# A minibinder against a Lactiplantibacillus glycosyltransferase

The target is a glycosyltransferase family 2 protein from Lactiplantibacillus.

Target sequence: MPVVSMIMPAFNSEKTIQSSIDSVVNQSFRDLELIIVDDGSTDRTKEIINQNLQQDPRIKFIQVHQAGPGGAKNVGIDHAQGQYIGFIDSDDLLDVDFITAGVERLQAGADCVIYDYIRFNQQEEIHNTVGDTPFTAFPATWKKLYRSELWTGIRFPDE

Starting binder: MSKKQEERLNFILSVALGPEGLKRAFEEIAEKYGYKEANRRLSEFLAEYNIAFIPFKEREGENQ

Structure prediction before any mutation:
């Protein structure tokens, strides 16, 4: 049983999904599964996912149809086997120590960990603006890790 | 489950499903008082709900 389940909803992400997958599989924390839930991609997204399945047995691939972003996440939750659950979009990246840092807090007793959204800003003096995240990413989304028991009987809405 | 435990769970789930109000409040405090103070206030507030906050290190952590 993995310690962490990372859930990646995917839709028409051929340009970005390889980098997103790489950011998860190269985490310093090794005892993880990556659950990729494809919501009916029509580009090369599924082909790219299948290639990665052959290289890393921690990756799991689930195909659904018209589930929507919340629906794809819910399918991932239904299949997650980890003590802890996280989410990553197929066009986003995790720092190499993301999971390690969060697991430390969860193991110390936290039920949930929230990460500051400004991690990609390189200029120290430009904080406190809507544009503190990369130029087009507004609003920046706090990434989170959760104790999996929090999701017992709880799911994202269908929209 | 006690009322207090139920309130804690509900707040954790509200953050999990949509933290937009909390995020907006954080940004307003950071604009007014800086990220170090905003991080401190948010961390203390979230700790009451058993939520850990990991600040962005390049923004604040190098001065601590």
């Amino acid at each position: 049983m993995p310690v962490v389940s990372m859930i990646m909803p995917a839709f028409n992400s051929e340009k970005t999904i390889q980098s997103s997958i790489d950011s998860v599989v190269n985490q310093s924390f090794r005892d993880l599964e990556l659950i990729i839930v494809d919501d009916g991609s029509t580009d090369r997204t599924k082909e790219i996912i299948n290639q990665n399945l052959q290289q890393d047995p921690r990756i799991k691939f689930i195909q659904v149809h018209q589930a929507g972003p919340g629906g794809a996440k819910n399918v991932g939750i239904d299949h997650a086997q980890g003590q802890y659950i996280g989410f990553i979009d197929s066009d986003d990246l995790l720092d190499v120590d993301f999971i390690t840092a969060g697991v430390e807090r969860l193991q110390a007793g936290a039920d949930c960990v929230i990460y500051d959204y400004i991690r990609f800003n390189q200029q120290e003096e430009i904080h406190n603006t809507v544009g503190d995240t990369p130029f087009t990413a507004f609003p920046a989304t706090w990434k989170k890790l959760y104790r999996s028991e929090l999701w017992t009987g709880i799911r994202f809405p269908d929209e | 489950m006690s009322k207090k435990q139920e309130e804690r769970l509900n707040f954790i789930l509200s953050v999990a499903l949509g933290p937009e109000g909390l995020k907006r409040a954080f940004e307003e405090i950071a604009e007014k008082y800086g990220y170090k103070e905003a991080n401190r206030r948010l961390s203390e507030f979230l700790a009451e709900y058993n939520i850990a906050f990991i600040p962005f290190k390049e923004r604040e952590g190098e001065n601590q």

All structures and binding effects described here are computed predictions, not experimental measurements.

## The helices facing target Trp142 and Trp151

The first design carries Leu9→Ser/Leu17→Phe/Lys23→Ile. In the starting binder, Leu9 grazes target Leu150, Leu17 rests on target Phe156, and Lys23 lies against target Trp142 while hydrogen-bonding to the Ala140 backbone. The mutations render the binder more potent in prediction, and it becomes the reference. Phe17 spreads over target Trp151, Arg155, Phe156 and Pro157, while Ile23 loses the hydrogen bond and meets target Thr141 and Trp142. Broader nonpolar contact probably helps, though neither mutation is isolated.

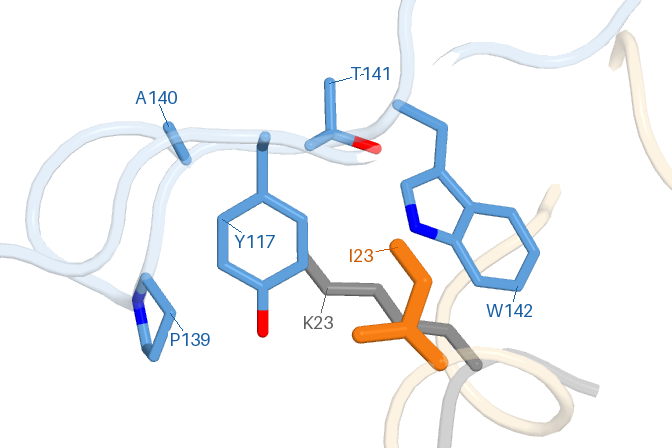
Lys23→Ile beside target Ala140, Thr141 and Trp142, with the old side chain gray, the new one orange and target residues blue. The close-ups each come from a single predicted structure, whose polar contacts are dashed; the text follows the consensus of the predictions, so the two can differ.

Phe17→Val/Arg24→Ile replaces that ring and an arginine with no steady target contact. Following these mutations, the binder is predicted to bind more weakly, and the reference stands. Val17 only brushes target Phe156 and Pro157, suggesting that it is too short to cover this patch.

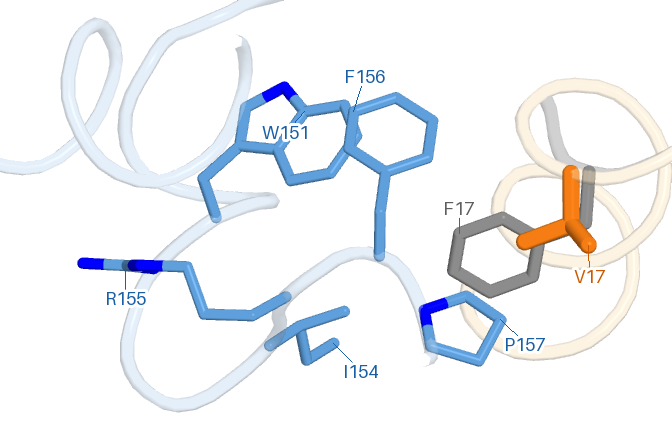
Phe17→Val beside target Trp151, Phe156 and Pro157.

In Lys4→Glu/Leu13→Phe, the old lysine is free of the target and the leucine touches target Ile154. With this pair, the modelled binder holds the target more firmly and becomes the reference. Glu4 stays free, while Phe13 spans target Leu150, Trp151 and Ile154, making the wider ring the likelier contributor.

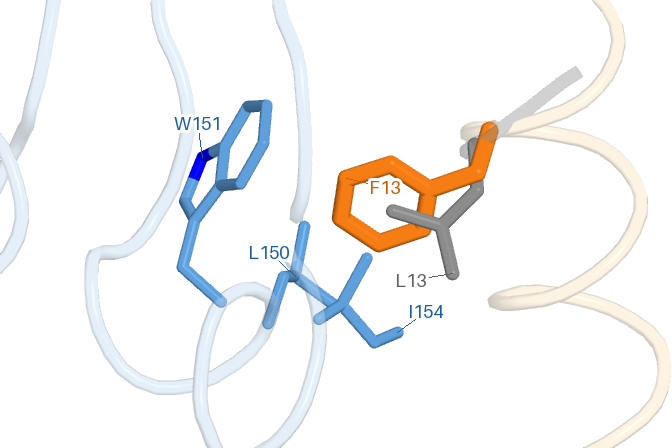
Leu13→Phe beside target Leu150, Trp151 and Ile154.

## The paired strand, its loops and the neighboring helices

Asn50→His/Phe56→Ser alters the loops flanking the binder's strand. Asn50 touches target Ala110 and hydrogen-bonds to Gly109 and Asp111; Phe56 covers target Asp116 and Ile118. The prediction is improved binding, and both mutations are kept. His50 gives up the side-chain hydrogen bonds but pairs its backbone with target Cys112 as well as Asp111. Ser56 stays against target Asp116, and binder Lys57 gains a salt bridge to target Asp97. Longer strand pairing and the new charge pair may both contribute.

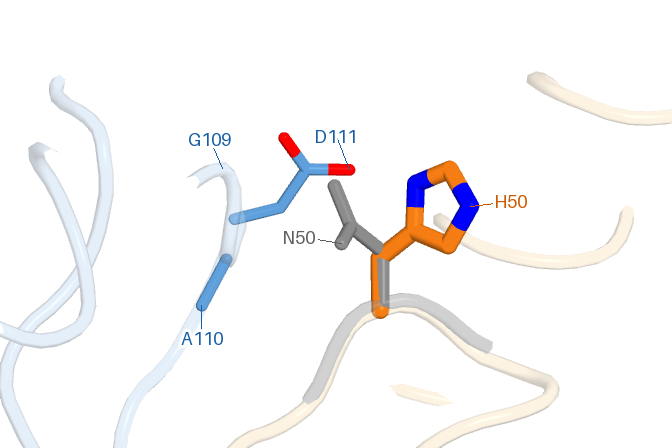
Asn50→His beside target Gly109, Ala110 and Asp111.

Phe13→Ala/Ala16→Ile/Phe17→Asp changes both rings around target Trp151 and the alanine on target Tyr146. If tested, this design should come out far behind the reference. No reliable bound arrangement emerges, but removing two rings and bringing a carboxylate to a hydrophobic patch is plausibly costly.

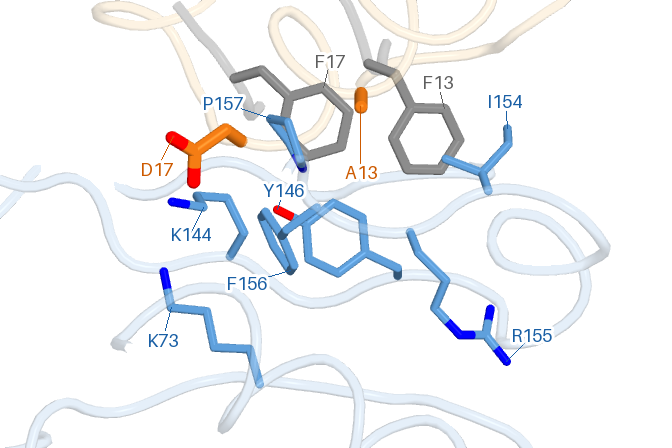
Phe17→Asp and Phe13→Ala with target Tyr146, Ile154, Phe156 and Pro157.

His50→Met/Ala52→Lys replaces the histidine on target Asp111 and a strand alanine that touches target Arg105 and pairs with Cys112 and Ile114. The mutations render the binder far less potent in prediction and are dropped. Its placement is uncertain; lysine may crowd and repel target Arg105.

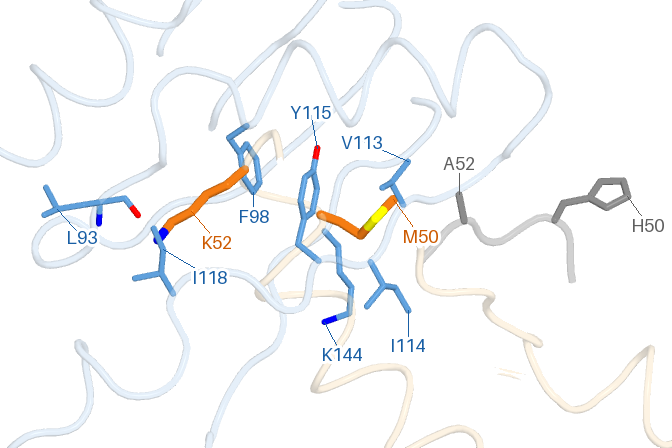
His50→Met/Ala52→Lys laid onto the earlier design's pose, with target Val113, Ile114 and Tyr115.

In Ile54→Gln/Ser56→Ile, the original isoleucine nestles among target Ala101, Arg105, Val113 and Tyr115, and the serine touches target Asp116. Following the exchange, predicted binding is much weaker. Gln54 keeps its backbone pairing and hydrogen-bonds to target Arg105 but leaves Val113, while Ile56 still meets target Asp116. Binder His50 loses its bond to target Cys112, and binder Glu27 gains one to target Tyr117. The added hydrogen bonds apparently cannot repay the lost packing and pairing.

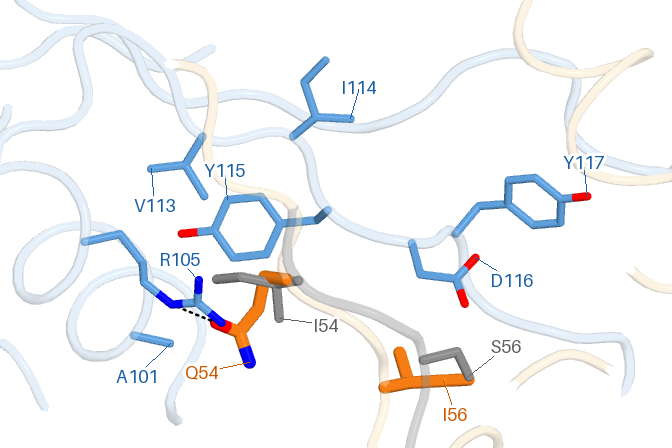
Ile54→Gln/Ser56→Ile beside target Arg105, Val113, Tyr115 and Asp116.

Ile12→Thr/Glu27→Thr/Pro55→Trp replaces an isoleucine on target Cys112, Tyr146 and Leu150, a glutamate salt-bridged to target Arg119, and a proline skimming target Asp116. With these mutations, the binder is expected to hold the target far less firmly. The model cannot place it confidently, so lost hydrophobic contact, the lost charge and a bulkier loop all remain possible causes.

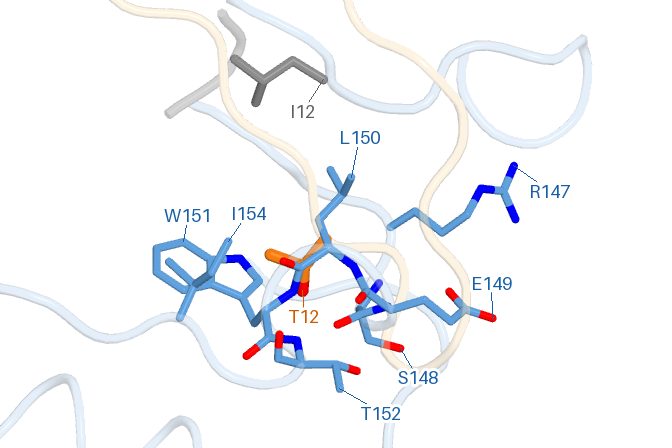
Ile12→Thr laid onto the earlier design's pose, near target Leu150, Trp151 and Ile154.

Leu22→Arg/Ser56→Thr changes residues lying on target Trp142 and Asp116, respectively. The prediction is greatly weakened binding relative to the reference, with no dependable geometry. Burying a charge among the nonpolar side chains around target Trp142 is a likely penalty, although the branched threonine may matter too.

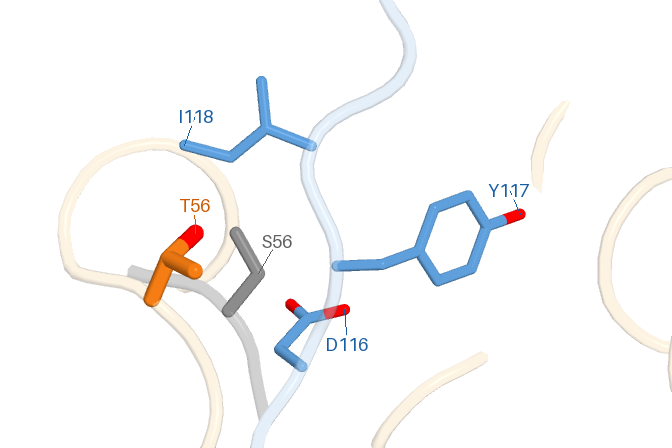
Ser56→Thr beside target Asp116, Tyr117 and Ile118.

Phe17→Asp/Ala52→Glu/Pro55→Met alters the ring on target Phe156, the alanine by target Arg105 and the proline near target Asp116. If tested, it should fall well behind the reference. Its contacts cannot be assigned with confidence. Asp17 again accompanies a large loss, and so does a long, charged residue at binder position 52, even one that could attract target Arg105.

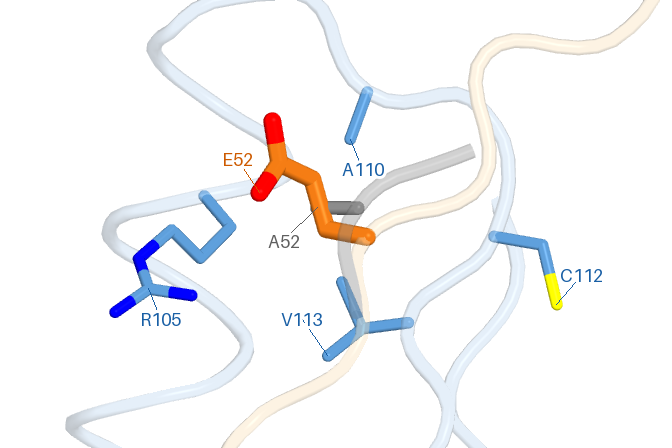
Ala52→Glu beside target Arg105, Cys112 and Val113.

Gln5→Glu/Ile23→Lys/His50→Asn changes a noncontacting glutamine and restores the starting residues facing target Trp142 and Asp111. This renders the modelled binder much less potent. Lys23 touches target Trp142 without recovering its hydrogen bond, and Asn50 regains its old contacts but lacks the pairing with target Cys112. The result supports Ile23, His50 or both, though Glu5 cannot be excluded as a cause.

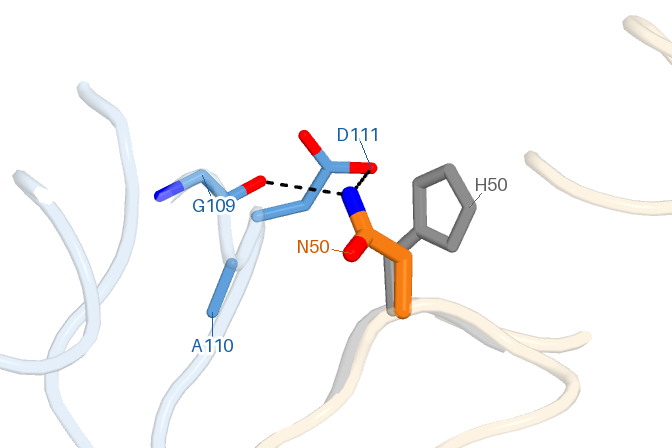
His50→Asn beside target Gly109, Ala110 and Asp111.

In Ala16→Val/Arg59→Trp, the alanine sits on target Tyr146, while the arginine lies against target Arg119 and forms a salt bridge with Asp116. Following these mutations, the binder is expected to bind far more weakly. Val16 adds contact with target Lys144 and Trp59 moves to target Ile118, but binder Ile12, Phe17 and Ser56 lose target Tyr146, Trp151 and Asp116, respectively. Valine may wedge the first helix outward, compounding the loss of the salt bridge.

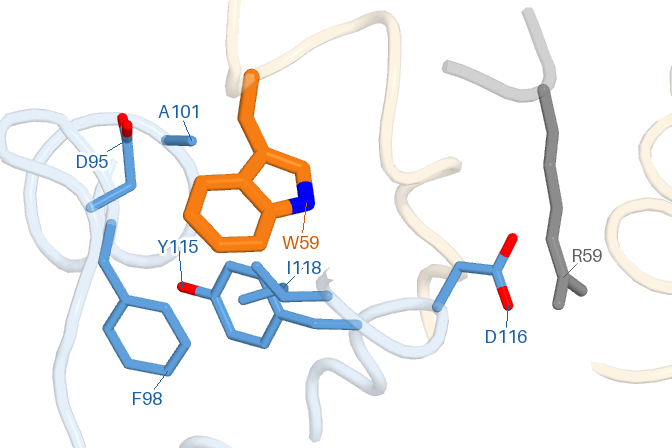
Arg59→Trp near target Asp116 and Ile118, with the old binder laid onto the new pose.

## The aromatic contacts and the turn between them

Phe13→Trp/Pro55→His enlarges the ring on target Leu150, Trp151 and Ile154 and replaces the proline bordering target Asp116. With this pair, the binder is predicted to hold far less firmly, and the reference is again unchanged. No trustworthy complex results. The indole may be too large, or the loop may need proline's rigidity.

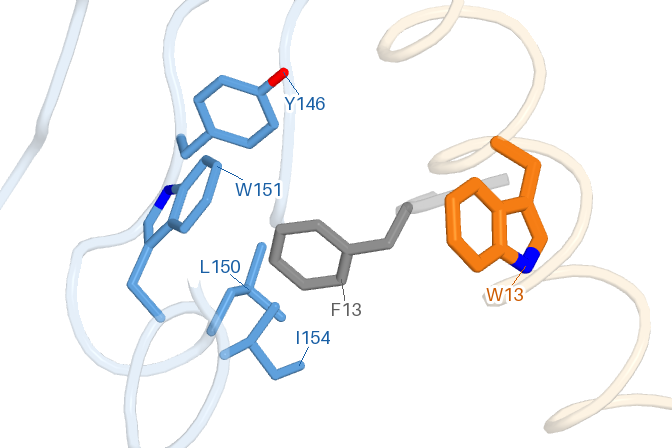
Phe13→Trp laid onto the earlier design's pose, beside target Tyr146, Leu150, Trp151 and Ile154.

Gly18→Tyr/Gly21→Pro replaces glycines in the turn and early second helix, neither in steady contact with the target. Here the prediction is improved binding, and the design becomes the reference. The new residues also stay off the target, although binder Phe26 now reaches target Asp116. Contacts explain little; a stiffer backbone may favor the bound shape.

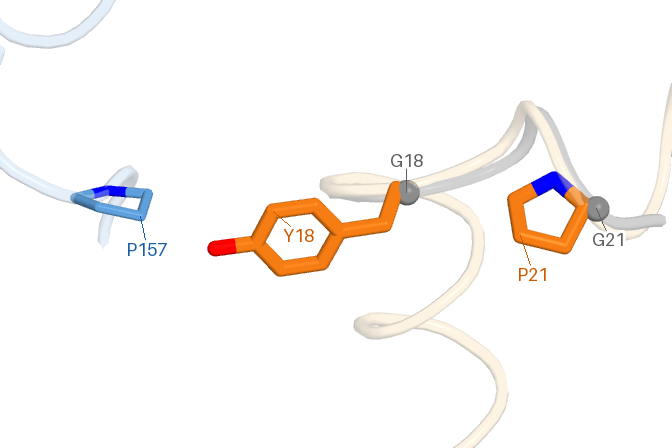
Gly18→Tyr/Gly21→Pro with target Pro157.

Leu22→Phe/Asn39→Ser/Glu48→Gln changes the leucine on target Trp142 and two noncontacting residues of the third helix. If tested, it should come out ahead of the reference, and it is carried forward. Phe22 stays on target Trp142, which binder Val15 joins and Phe53 leaves. Binder Tyr35 takes over from Phe26 at target Asp116, adding a hydrogen bond. Aromatic packing or this rearrangement may explain the gain, though Ser39 and Gln48 could act indirectly.

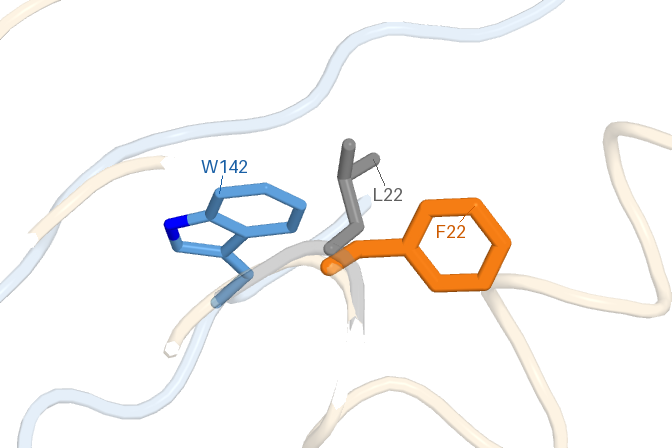
Leu22→Phe beside target Trp142.

Phe13→Tyr/Arg59→Tyr alters the ring against target Trp151 and the arginine paired with target Asp116. The mutations render the binder less potent in prediction and are not kept. Tyr13 hydrogen-bonds to the backbone of target Leu150 but leaves Trp151, and Tyr59 makes no lasting contact. Either the lost ring contact or the lost salt bridge could be responsible.

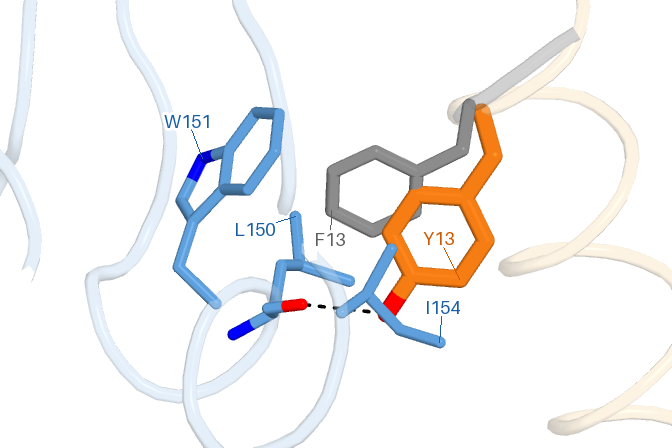
Phe13→Tyr beside target Leu150, Trp151 and Ile154.

## The interface as a whole

The best design, predicted to bind far better than the start, carries Lys4→Glu/Leu9→Ser/Leu13→Phe/Leu17→Phe/Gly18→Tyr/Gly21→Pro/Leu22→Phe/Lys23→Ile/Asn39→Ser/Glu48→Gln/Asn50→His/Phe56→Ser.

Its sequence: MSKEQEERSNFIFSVAFYPEPFIRAFEEIAEKYGYKEASRRLSEFLAQYHIAFIPSKEREGENQ

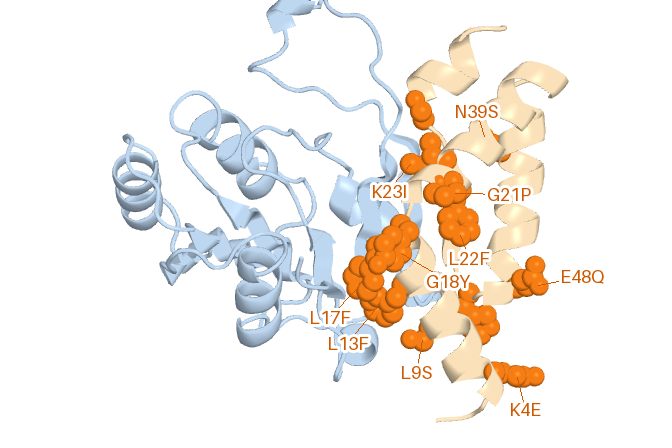
The final complex, with the target pale blue, the binder pale orange and side chains that differ from the start as orange spheres.

Because mutations always come in groups, preferences at single positions are inferences. The predictions favor nonpolar cover for two target patches. Binder Ile12, Phe13, a small Ala16 and Phe17 fit the target surface from Tyr146 to Pro157, while binder Val15, Phe22, Ile23, Phe26 and Leu42 surround target Trp142. A less flexible turn between the first two helices appears helpful.

The predictions also favor backbone pairing from binder His50 to Ile54 along target Asp111 to Asp116, with a small side chain at binder position 52 and a hydrophobic one at 54, followed by Pro55 and Ser56. Binder Tyr35 and Arg59 supply polar partners for target Asp116, as binder Lys57 does for target Asp97. They disfavor designs that put charge at binder positions 17, 22, 23 or 52, make 12 or 54 polar, enlarge 16, or replace Phe13, Phe17 or Arg59.